Interviewer: What is the target?

Designer: It is uS8, a protein of the small ribosomal subunit, from a Candidatus Liptonbacteria bacterium. The binder is a nanobody.

Interviewer: The target sequence is MYYDLLPKIKNAVLARKASLIVPFSRMNFEVAKVLVKGKYLRDVQKKVINRHNFLEIKIAYLDNQPFLTNFKIFSKPSRHIYVNYRELRSVRNGYGLAILSTPKGILDNREAKKNKVGGEYLFEVW

The starting nanobody is QVQLVESGGGLVQPGGSLRLSCAASGITLSDNLYGWYRQAPGKQRELVARSLRNGRLRYADSVKGRFTISRDNDKSTVYLQMNSLKPEDTAVYYCNIVDLNVPDGPYYESWGQGTQVTVSS

This is the structural model for those sequences.
């Protein structure tokens, strides 16, 4: 789940790692792909290691500075937050992204608004 | 095709000021990252100032408080205001644009040809 994935990414960034490997999940793969499209991550690939499925996530840096600096989790196992697409606002004056689970898949706030779909508000990155 | 042309360099006395300009064509600045780097003879290119993905600016420690990076999106121009110049600021200054709107793979960097800044009595 993304609430386990995001801390692992932040720890890898703090350790200045080029990449990390985590167990595969469909949800984490879809989340990572949206973060790659948003240029917060460099790449994500599904890998098979010793007959088990993993994700290799490559961290994006520019001049030793990470593109993904922090995150905030909104939907948790104890509380799920849902929003209409009309309620979507820019994140950090346009410098961040919100990630949603929608009927059209995992989308960022810009795509969710463009497609006029709401859903579960998962987390923000910046 | 992205092209970056720096200007505003020259010879200046210590304590003086210069304003560098970087005219960008073939790219919009508002969605992308911008920066200035410099290279002194016999040294590696180093960061001077740049925008970050989170909307903040980063400066090299050696220029903090003296240099200011800015942009004008309508003019497609990046600036570097350099005050209280020192001989160690002597270098070729390069403009850098990081294009975040590439459809595949990582970001794309563009560089200008550089403008000479010489600080000498």
């Amino acid at each position: 789940m993304y609430y386990d994935l995001l801390p692992k990414i932040k720890n890898a960034v703090l350790a200045r790692k080029a990449s990390l490997i985590v167990p595969f999940s469909r949800m984490n793969f879809e989340v990572a792909k949206v973060l790659v499209k948003g240029k917060y991550l460099r790449d994500v690939q599904k890998k098979v290691i010793n007959r088990h499925n993993f994700l290799e996530i490559k961290i994006a840096y520019l001049d030793n500075q990470p593109f993904l600096t922090n995150f905030k989790i909104f939907s948790k196992p104890s509380r799920h937050i849902y929003v209409n697409y009309r309620e979507l606002r820019s994140v950090r004056n346009g410098y961040g992204l919100a990630i949603l689970s929608t009927p059209k898949g995992i989308l960022d706030n810009r795509e969710a608004k463009k497609n006029k779909v709401g859903g579960e508000y998962l987390f923000e990155v910046w | 095709q992205v092209q970056l042309v720096e200007s505003g360099g020259g010879l200046v006395q210590p304590g003086g000021s210069l304003r560098l300009s970087c005219a960008a064509s073939g790219i919009t600045l508002s969605d992308n990252l911008y920066g200035w780097y410099r290279q002194a003879p016999g040294k590696q290119r180093e960061l001077v100032a740049r925008s970050l993905r989170n909307g903040r600016l980063r400066y090299a420690d050696s220029v903090k408080g003296r240099f200011t990076i800015s942009r004008d999106n309508d003019k497609s121009t990046v600036y570097l205001q350099m005050n209280s110049l020192k001989p160690e600021d002597t270098a070729v200054y390069y403009c850098n644009i990081v294009d975040l709107n590439v459809p595949d793979g990582p970001y794309y960097e563009s560089w200008g040809q550089g403008t000479q800044v010489t600080v000498s009595s």

Where do they meet?

Designer: Mostly on the target's loops, around Lys39 and Tyr40 and from Ala60 to Phe67, with Arg42 on a strand. Numbering runs sequentially along each chain, without an antibody scheme. Nothing here is measured: the structures are computed, and every effect on binding reflects a prediction model's judgement of the interface.

Interviewer: Each round swaps binder residues in the reference, the best design so far. Is p.Arg53Thr a gain or a loss for binding?

Designer: A large predicted loss. In CDR2, Arg53 hydrogen-bonds to the backbone of target Gly38 and Lys39 and rests against Lys39, Tyr40 and Phe67. With threonine, the nanobody cannot be placed with confidence. Such a short side chain probably cannot reach across that patch.

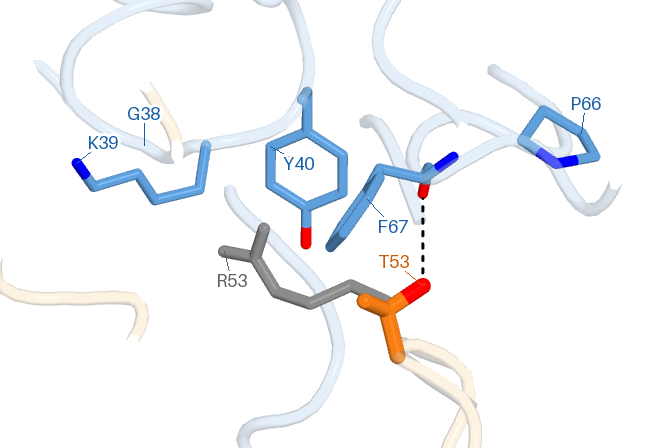
The p.Arg53Thr swap near target Gly38, Lys39, Tyr40 and Phe67, with the old side chain gray, the new one orange and target residues blue. Only one of the repeated predictions is pictured each time, with dashes for its possible hydrogen bonds; the text counts only contacts that most of the models share.

Interviewer: Suppose someone swaps in p.Pro106Glu. Is that an upgrade?

Designer: Yes, a predicted upgrade, and it becomes the reference. Pro106 in CDR3 lies against target Arg42, whereas the glutamate's backbone hydrogen-bonds to target Lys39. Binder Tyr37, Arg53 and Arg71 gain hydrogen bonds to target Asp63, Tyr40 and Tyr95, respectively, while Arg53 and Gly105 lose theirs to Lys39. Removing proline may let the loop resettle, and a negative charge should suit the nearby lysine and arginine.

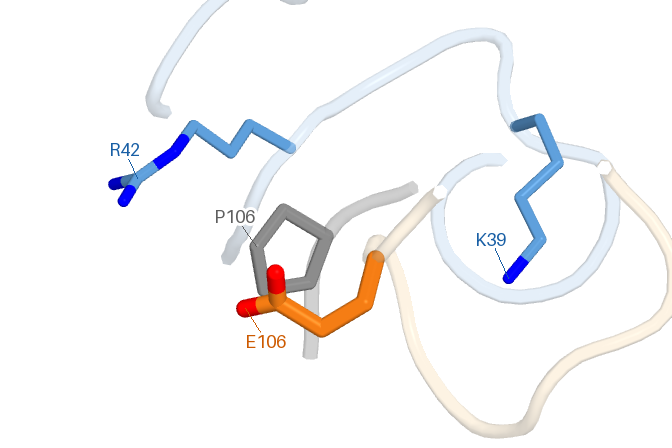
The p.Pro106Glu swap with target Lys39 and Arg42.

Interviewer: How would you categorise p.Arg53Leu for affinity?

Designer: Affinity-reducing, as modelled. Leucine touches target Lys39, Tyr40 and Phe67, but its hydrocarbon side chain cannot make arginine's hydrogen bonds to Tyr40 and the Gly38 backbone. The bond from binder Arg71 to target Tyr95 also goes. Packing seemingly fails to repay those losses here.

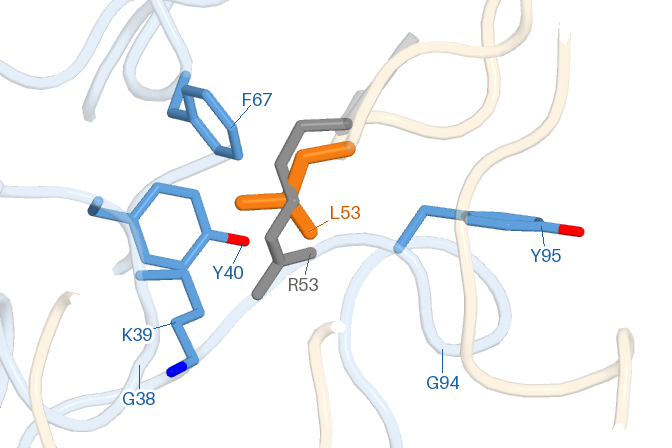
The p.Arg53Leu swap with target Gly38, Lys39, Tyr40, Phe67 and Tyr95.

Interviewer: Should p.Val98Ala be considered a downgrade from the reference?

Designer: No, it is a computed upgrade and is carried forward. Val98 in CDR3 sits against target Leu62, which alanine only grazes, but binder Leu33 now reaches that leucine. Trimming one side chain may give its neighbour room, although the contacts only partly explain the gain.

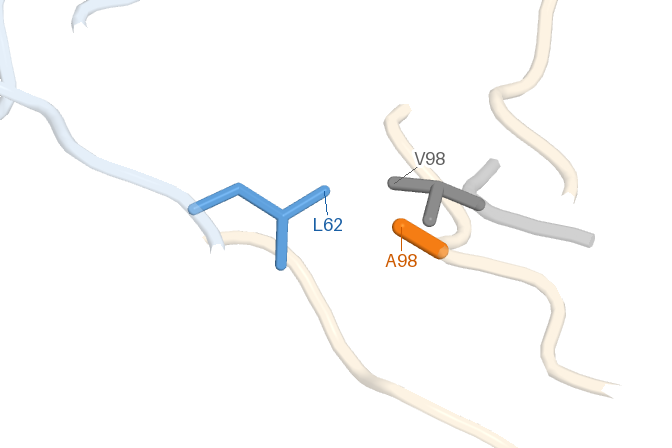
The p.Val98Ala swap with target Leu62.

Interviewer: With Ala98 in place, is p.Arg53Leu a gain or a loss?

Designer: A large loss, by the prediction. Leucine again lies against target Lys39, Tyr40 and Phe67 without the bond to the Gly38 backbone. Binder Leu100 gains a backbone hydrogen bond to Lys39 but leaves Phe67, and binder Leu33 leaves target Leu62. The cost appears to spread into the surrounding hydrophobic contacts.

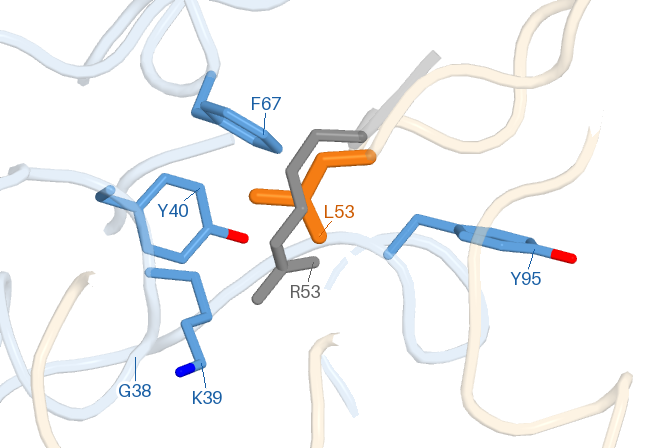
The p.Arg53Leu swap with target Gly38, Lys39, Tyr40 and Phe67.

Interviewer: Would p.Arg53Gln/p.Leu100Phe be an upgrade?

Designer: No, a steep predicted downgrade. Gln53 still touches target Tyr40 and Phe67 and adds Lys39, but it bonds to the backbone of Phe67 instead of Gly38. Phe100 in CDR3 meets Phe67, as leucine does.

The whole nanobody shifts. Its Asn54, Arg56 and Tyr107 find new contacts with target Tyr40, Tyr95 and Arg42, respectively, while its Leu33, Leu52 and Val102 lose their holds on Leu62, Gln65 and Lys39. The new seating seems poorer, but neither swap can be blamed alone.

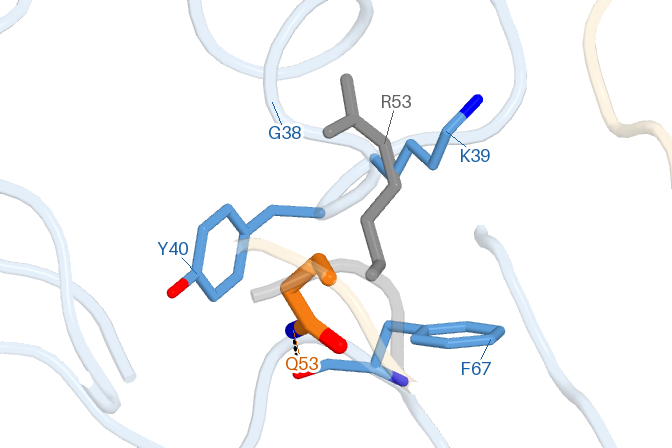
The p.Arg53Gln swap with target Gly38, Lys39, Tyr40 and Phe67, the old binder laid onto the new pose.

Interviewer: Which category fits p.Arg50Ala?

Designer: Strongly affinity-reducing, in the model. Arg50 in CDR2 leans on target Leu62, and alanine leaves no reliable placement for the binder. Arginine's long stem can serve as a hydrophobic surface, which a methyl group presumably cannot replace.

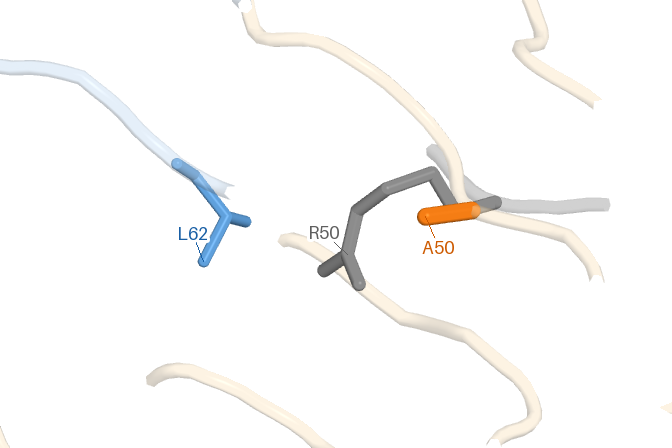
The p.Arg50Ala swap with target Leu62.

Interviewer: Is p.Arg53Thr a downgrade from the current reference?

Designer: Yes, a large one is predicted. Arginine bonds to the target's Gly38 backbone and covers Tyr40 and Phe67, while threonine again gives no dependable complex. Glu106 and Ala98 apparently do not compensate for it.

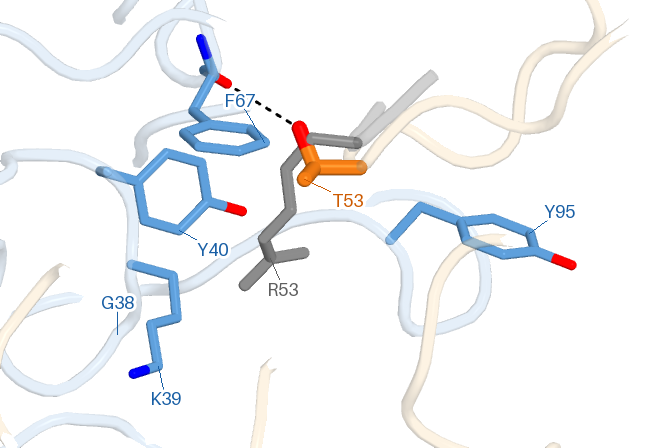
The p.Arg53Thr swap with target Gly38, Lys39, Tyr40 and Phe67.

Interviewer: Do you see p.Gly55Arg/p.Gly105Ala as a gain or a loss?

Designer: A heavy computed loss. In CDR2, Gly55 only brushes target Tyr95, while arginine lies against both Asn93 and Tyr95. In CDR3, Gly105 makes a backbone-to-backbone hydrogen bond with target Arg42, but alanine's backbone bonds to Lys39 instead. Binder Arg53 gains a bond to the Lys39 backbone, and Leu33 loses target Leu62. Glycine allows backbone shapes that other residues resist, so either swap could strain its loop.

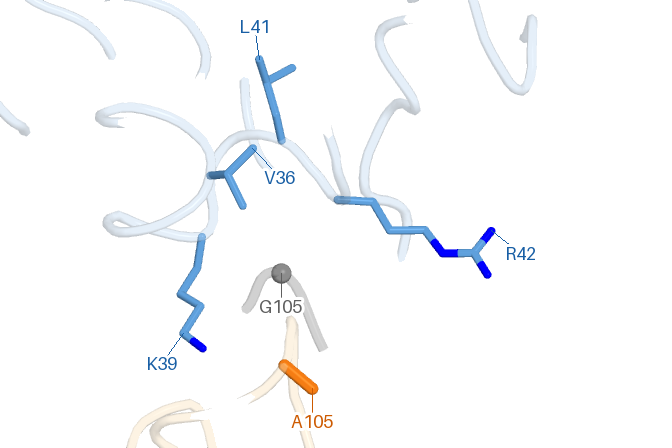
The p.Gly105Ala swap with target Val36, Lys39, Leu41 and Arg42.

Interviewer: Suppose p.Gly105Asp goes in alone. Is that an upgrade?

Designer: No, a severe downgrade in the prediction. In place of glycine's close backbone pairing with target Arg42, there is no trustworthy pose at all. Aspartate might seem suited to this positive patch, but I infer that room or backbone flexibility matters more here than charge. That would also fit the round with alanine.

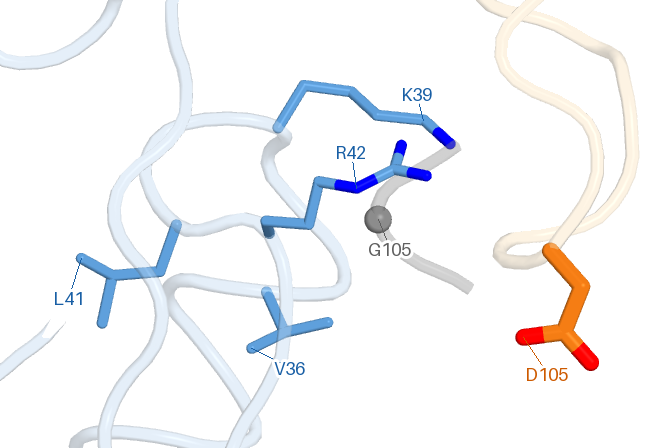
The p.Gly105Asp variant laid onto the earlier design's pose, with target Val36, Lys39, Leu41 and Arg42.

Interviewer: How do you categorise p.Leu33Asn/p.Pro103Ile?

Designer: As sharply affinity-reducing, computationally. Leu33 in CDR1 contacts target Leu62 and Phe67, while Pro103 in CDR3 hardly meets target Lys39. With both replaced, the model finds no convincing arrangement. Polar asparagine is a plausible misfit against those hydrophobic residues, but losing proline could also reshape CDR3, and the effects cannot be separated.

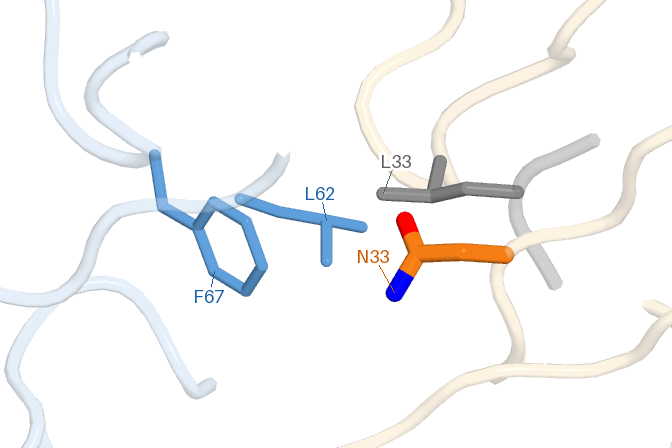
The p.Leu33Asn swap with target Leu62 and Phe67.

Interviewer: Does p.Arg50Ile count as a downgrade?

Designer: Yes, a major predicted downgrade. Isoleucine might be expected to take over arginine's contact with target Leu62, yet the binder's position becomes uncertain, as with alanine. Hydrophobicity alone seems insufficient, so arginine's length or charge probably matters.

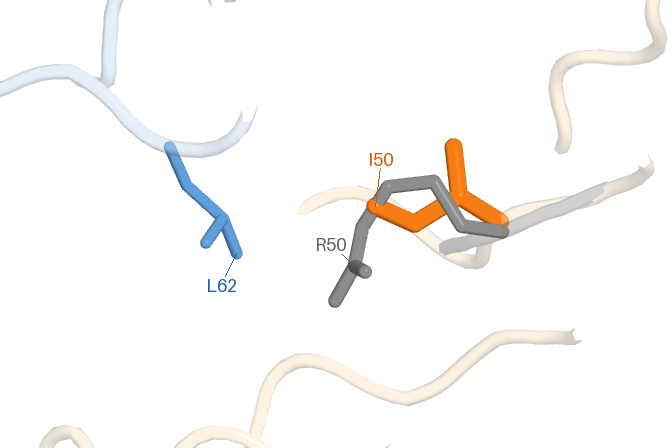
The p.Arg50Ile variant laid onto the earlier design's pose, with target Leu62.

Interviewer: Is p.Arg58Leu/p.Tyr107Trp a gain or a loss?

Designer: A predicted gain, and both swaps join the reference. Leu58 in CDR2 keeps arginine's contact with target Gln65. In CDR3, Tyr107 bonds to the target's Tyr61 backbone and touches Leu62 and Phe67, whereas tryptophan spreads across Arg42, Ala60, Tyr61 and Phe67. That broader cover may outweigh the lost hydrogen bond and the loss of Leu62 contact by both position 107 and binder Leu33. Neither swap appears alone, so the credit belongs to the pair.

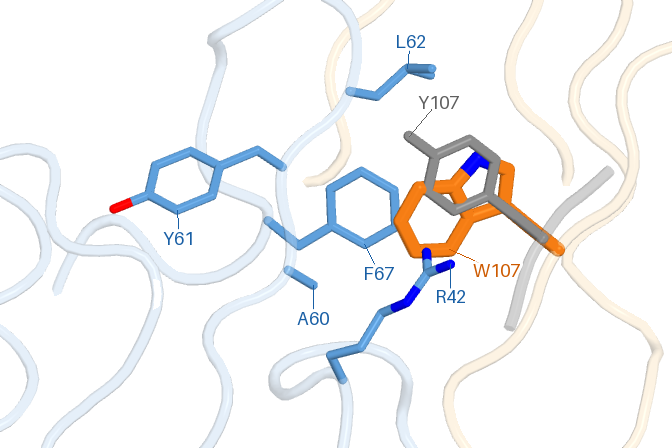
The p.Tyr107Trp swap with target Arg42, Ala60, Tyr61, Leu62 and Phe67.

Interviewer: Would p.Arg53Leu/p.Tyr108Glu be an upgrade?

Designer: No, more of a wash in the prediction, so the reference stays. Leu53 touches target Lys39, Tyr40 and Phe67, giving up the bonds to Gly38 and Tyr40. Position 108 in CDR3 has no lasting target contact with either residue. Binder Arg50 gains a salt bridge with target Asp63, and a backbone bond to Lys39 appears at Leu100 as one disappears at Pro103.

The contacts do not settle why leucine is tolerated here. Glu108 or the changed background may offset its cost.

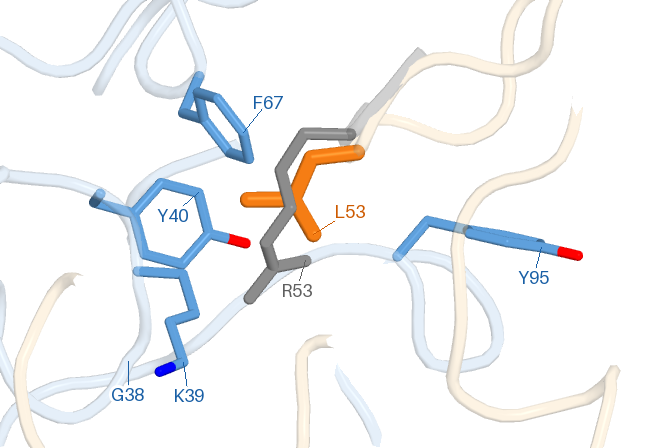
The p.Arg53Leu swap with target Gly38, Lys39, Tyr40 and Phe67.

Interviewer: And how would you categorise p.Arg53Ile?

Designer: Strongly affinity-reducing, as computed. Isoleucine touches target Lys39 and Phe67 but loses both of arginine's hydrogen bonds and the packing against Tyr40. Binder Asn54 also leaves target Trp126. The salt bridge from binder Arg50 to target Asp63 appears here too, so it does not guarantee a rescue. Like threonine, isoleucine branches close to the backbone, which may fit this spot poorly.

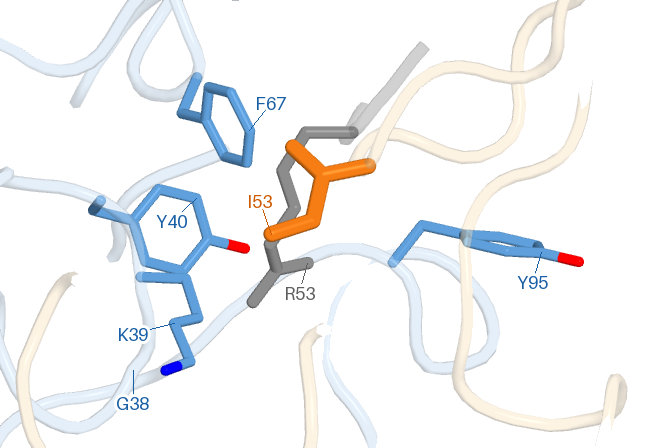
The p.Arg53Ile swap with target Gly38, Lys39, Tyr40 and Phe67.

Interviewer: Which design is best overall?

Designer: The one carrying p.Arg58Leu/p.Val98Ala/p.Pro106Glu/p.Tyr107Trp. It is predicted to bind far better than the start, with a confidently modelled interface.

Its sequence is QVQLVESGGGLVQPGGSLRLSCAASGITLSDNLYGWYRQAPGKQRELVARSLRNGRLLYADSVKGRFTISRDNDKSTVYLQMNSLKPEDTAVYYCNIADLNVPDGEWYESWGQGTQVTVSS

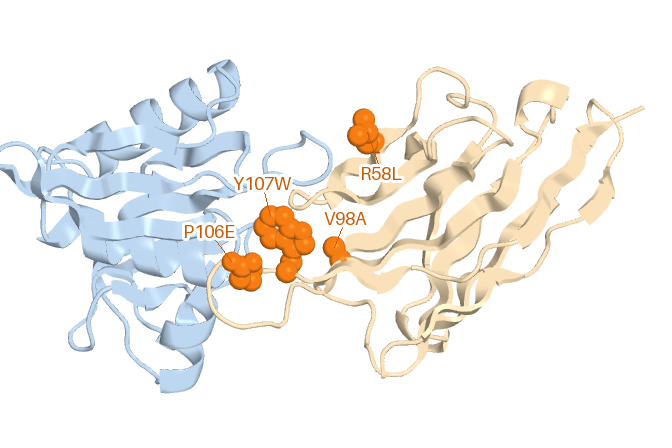
The whole final complex, with the target pale blue, the binder pale orange and the side chains that differ from the start as orange spheres.

Interviewer: What does this target want from a binder?

Designer: The predictions favour hydrophobic cover for target Phe67, supplied by binder Leu33, Leu100 and Trp107, together with long side chains in CDR2. Arginine is preferred at 53, where it both packs and hydrogen-bonds around target Gly38 and Tyr40, and at 50, against target Leu62.

They also favour a CDR3 that offers its backbone to target Lys39, with glycine at 105 and glutamate at 106, which forms a salt bridge with target Arg42 in the final model. Small alanine suits 98, and Leu58 and Trp107 are favoured as a pair.

They argue against short or beta-branched residues at 50 and 53, and against aspartate at 105. Leucine at 53 at best breaks even, in combination with another swap. Replacing Gly55 and Gly105 together, Leu33 and Pro103 together, or Arg53 and Leu100 together also fares badly in the forms tried, though the individual costs remain uncertain.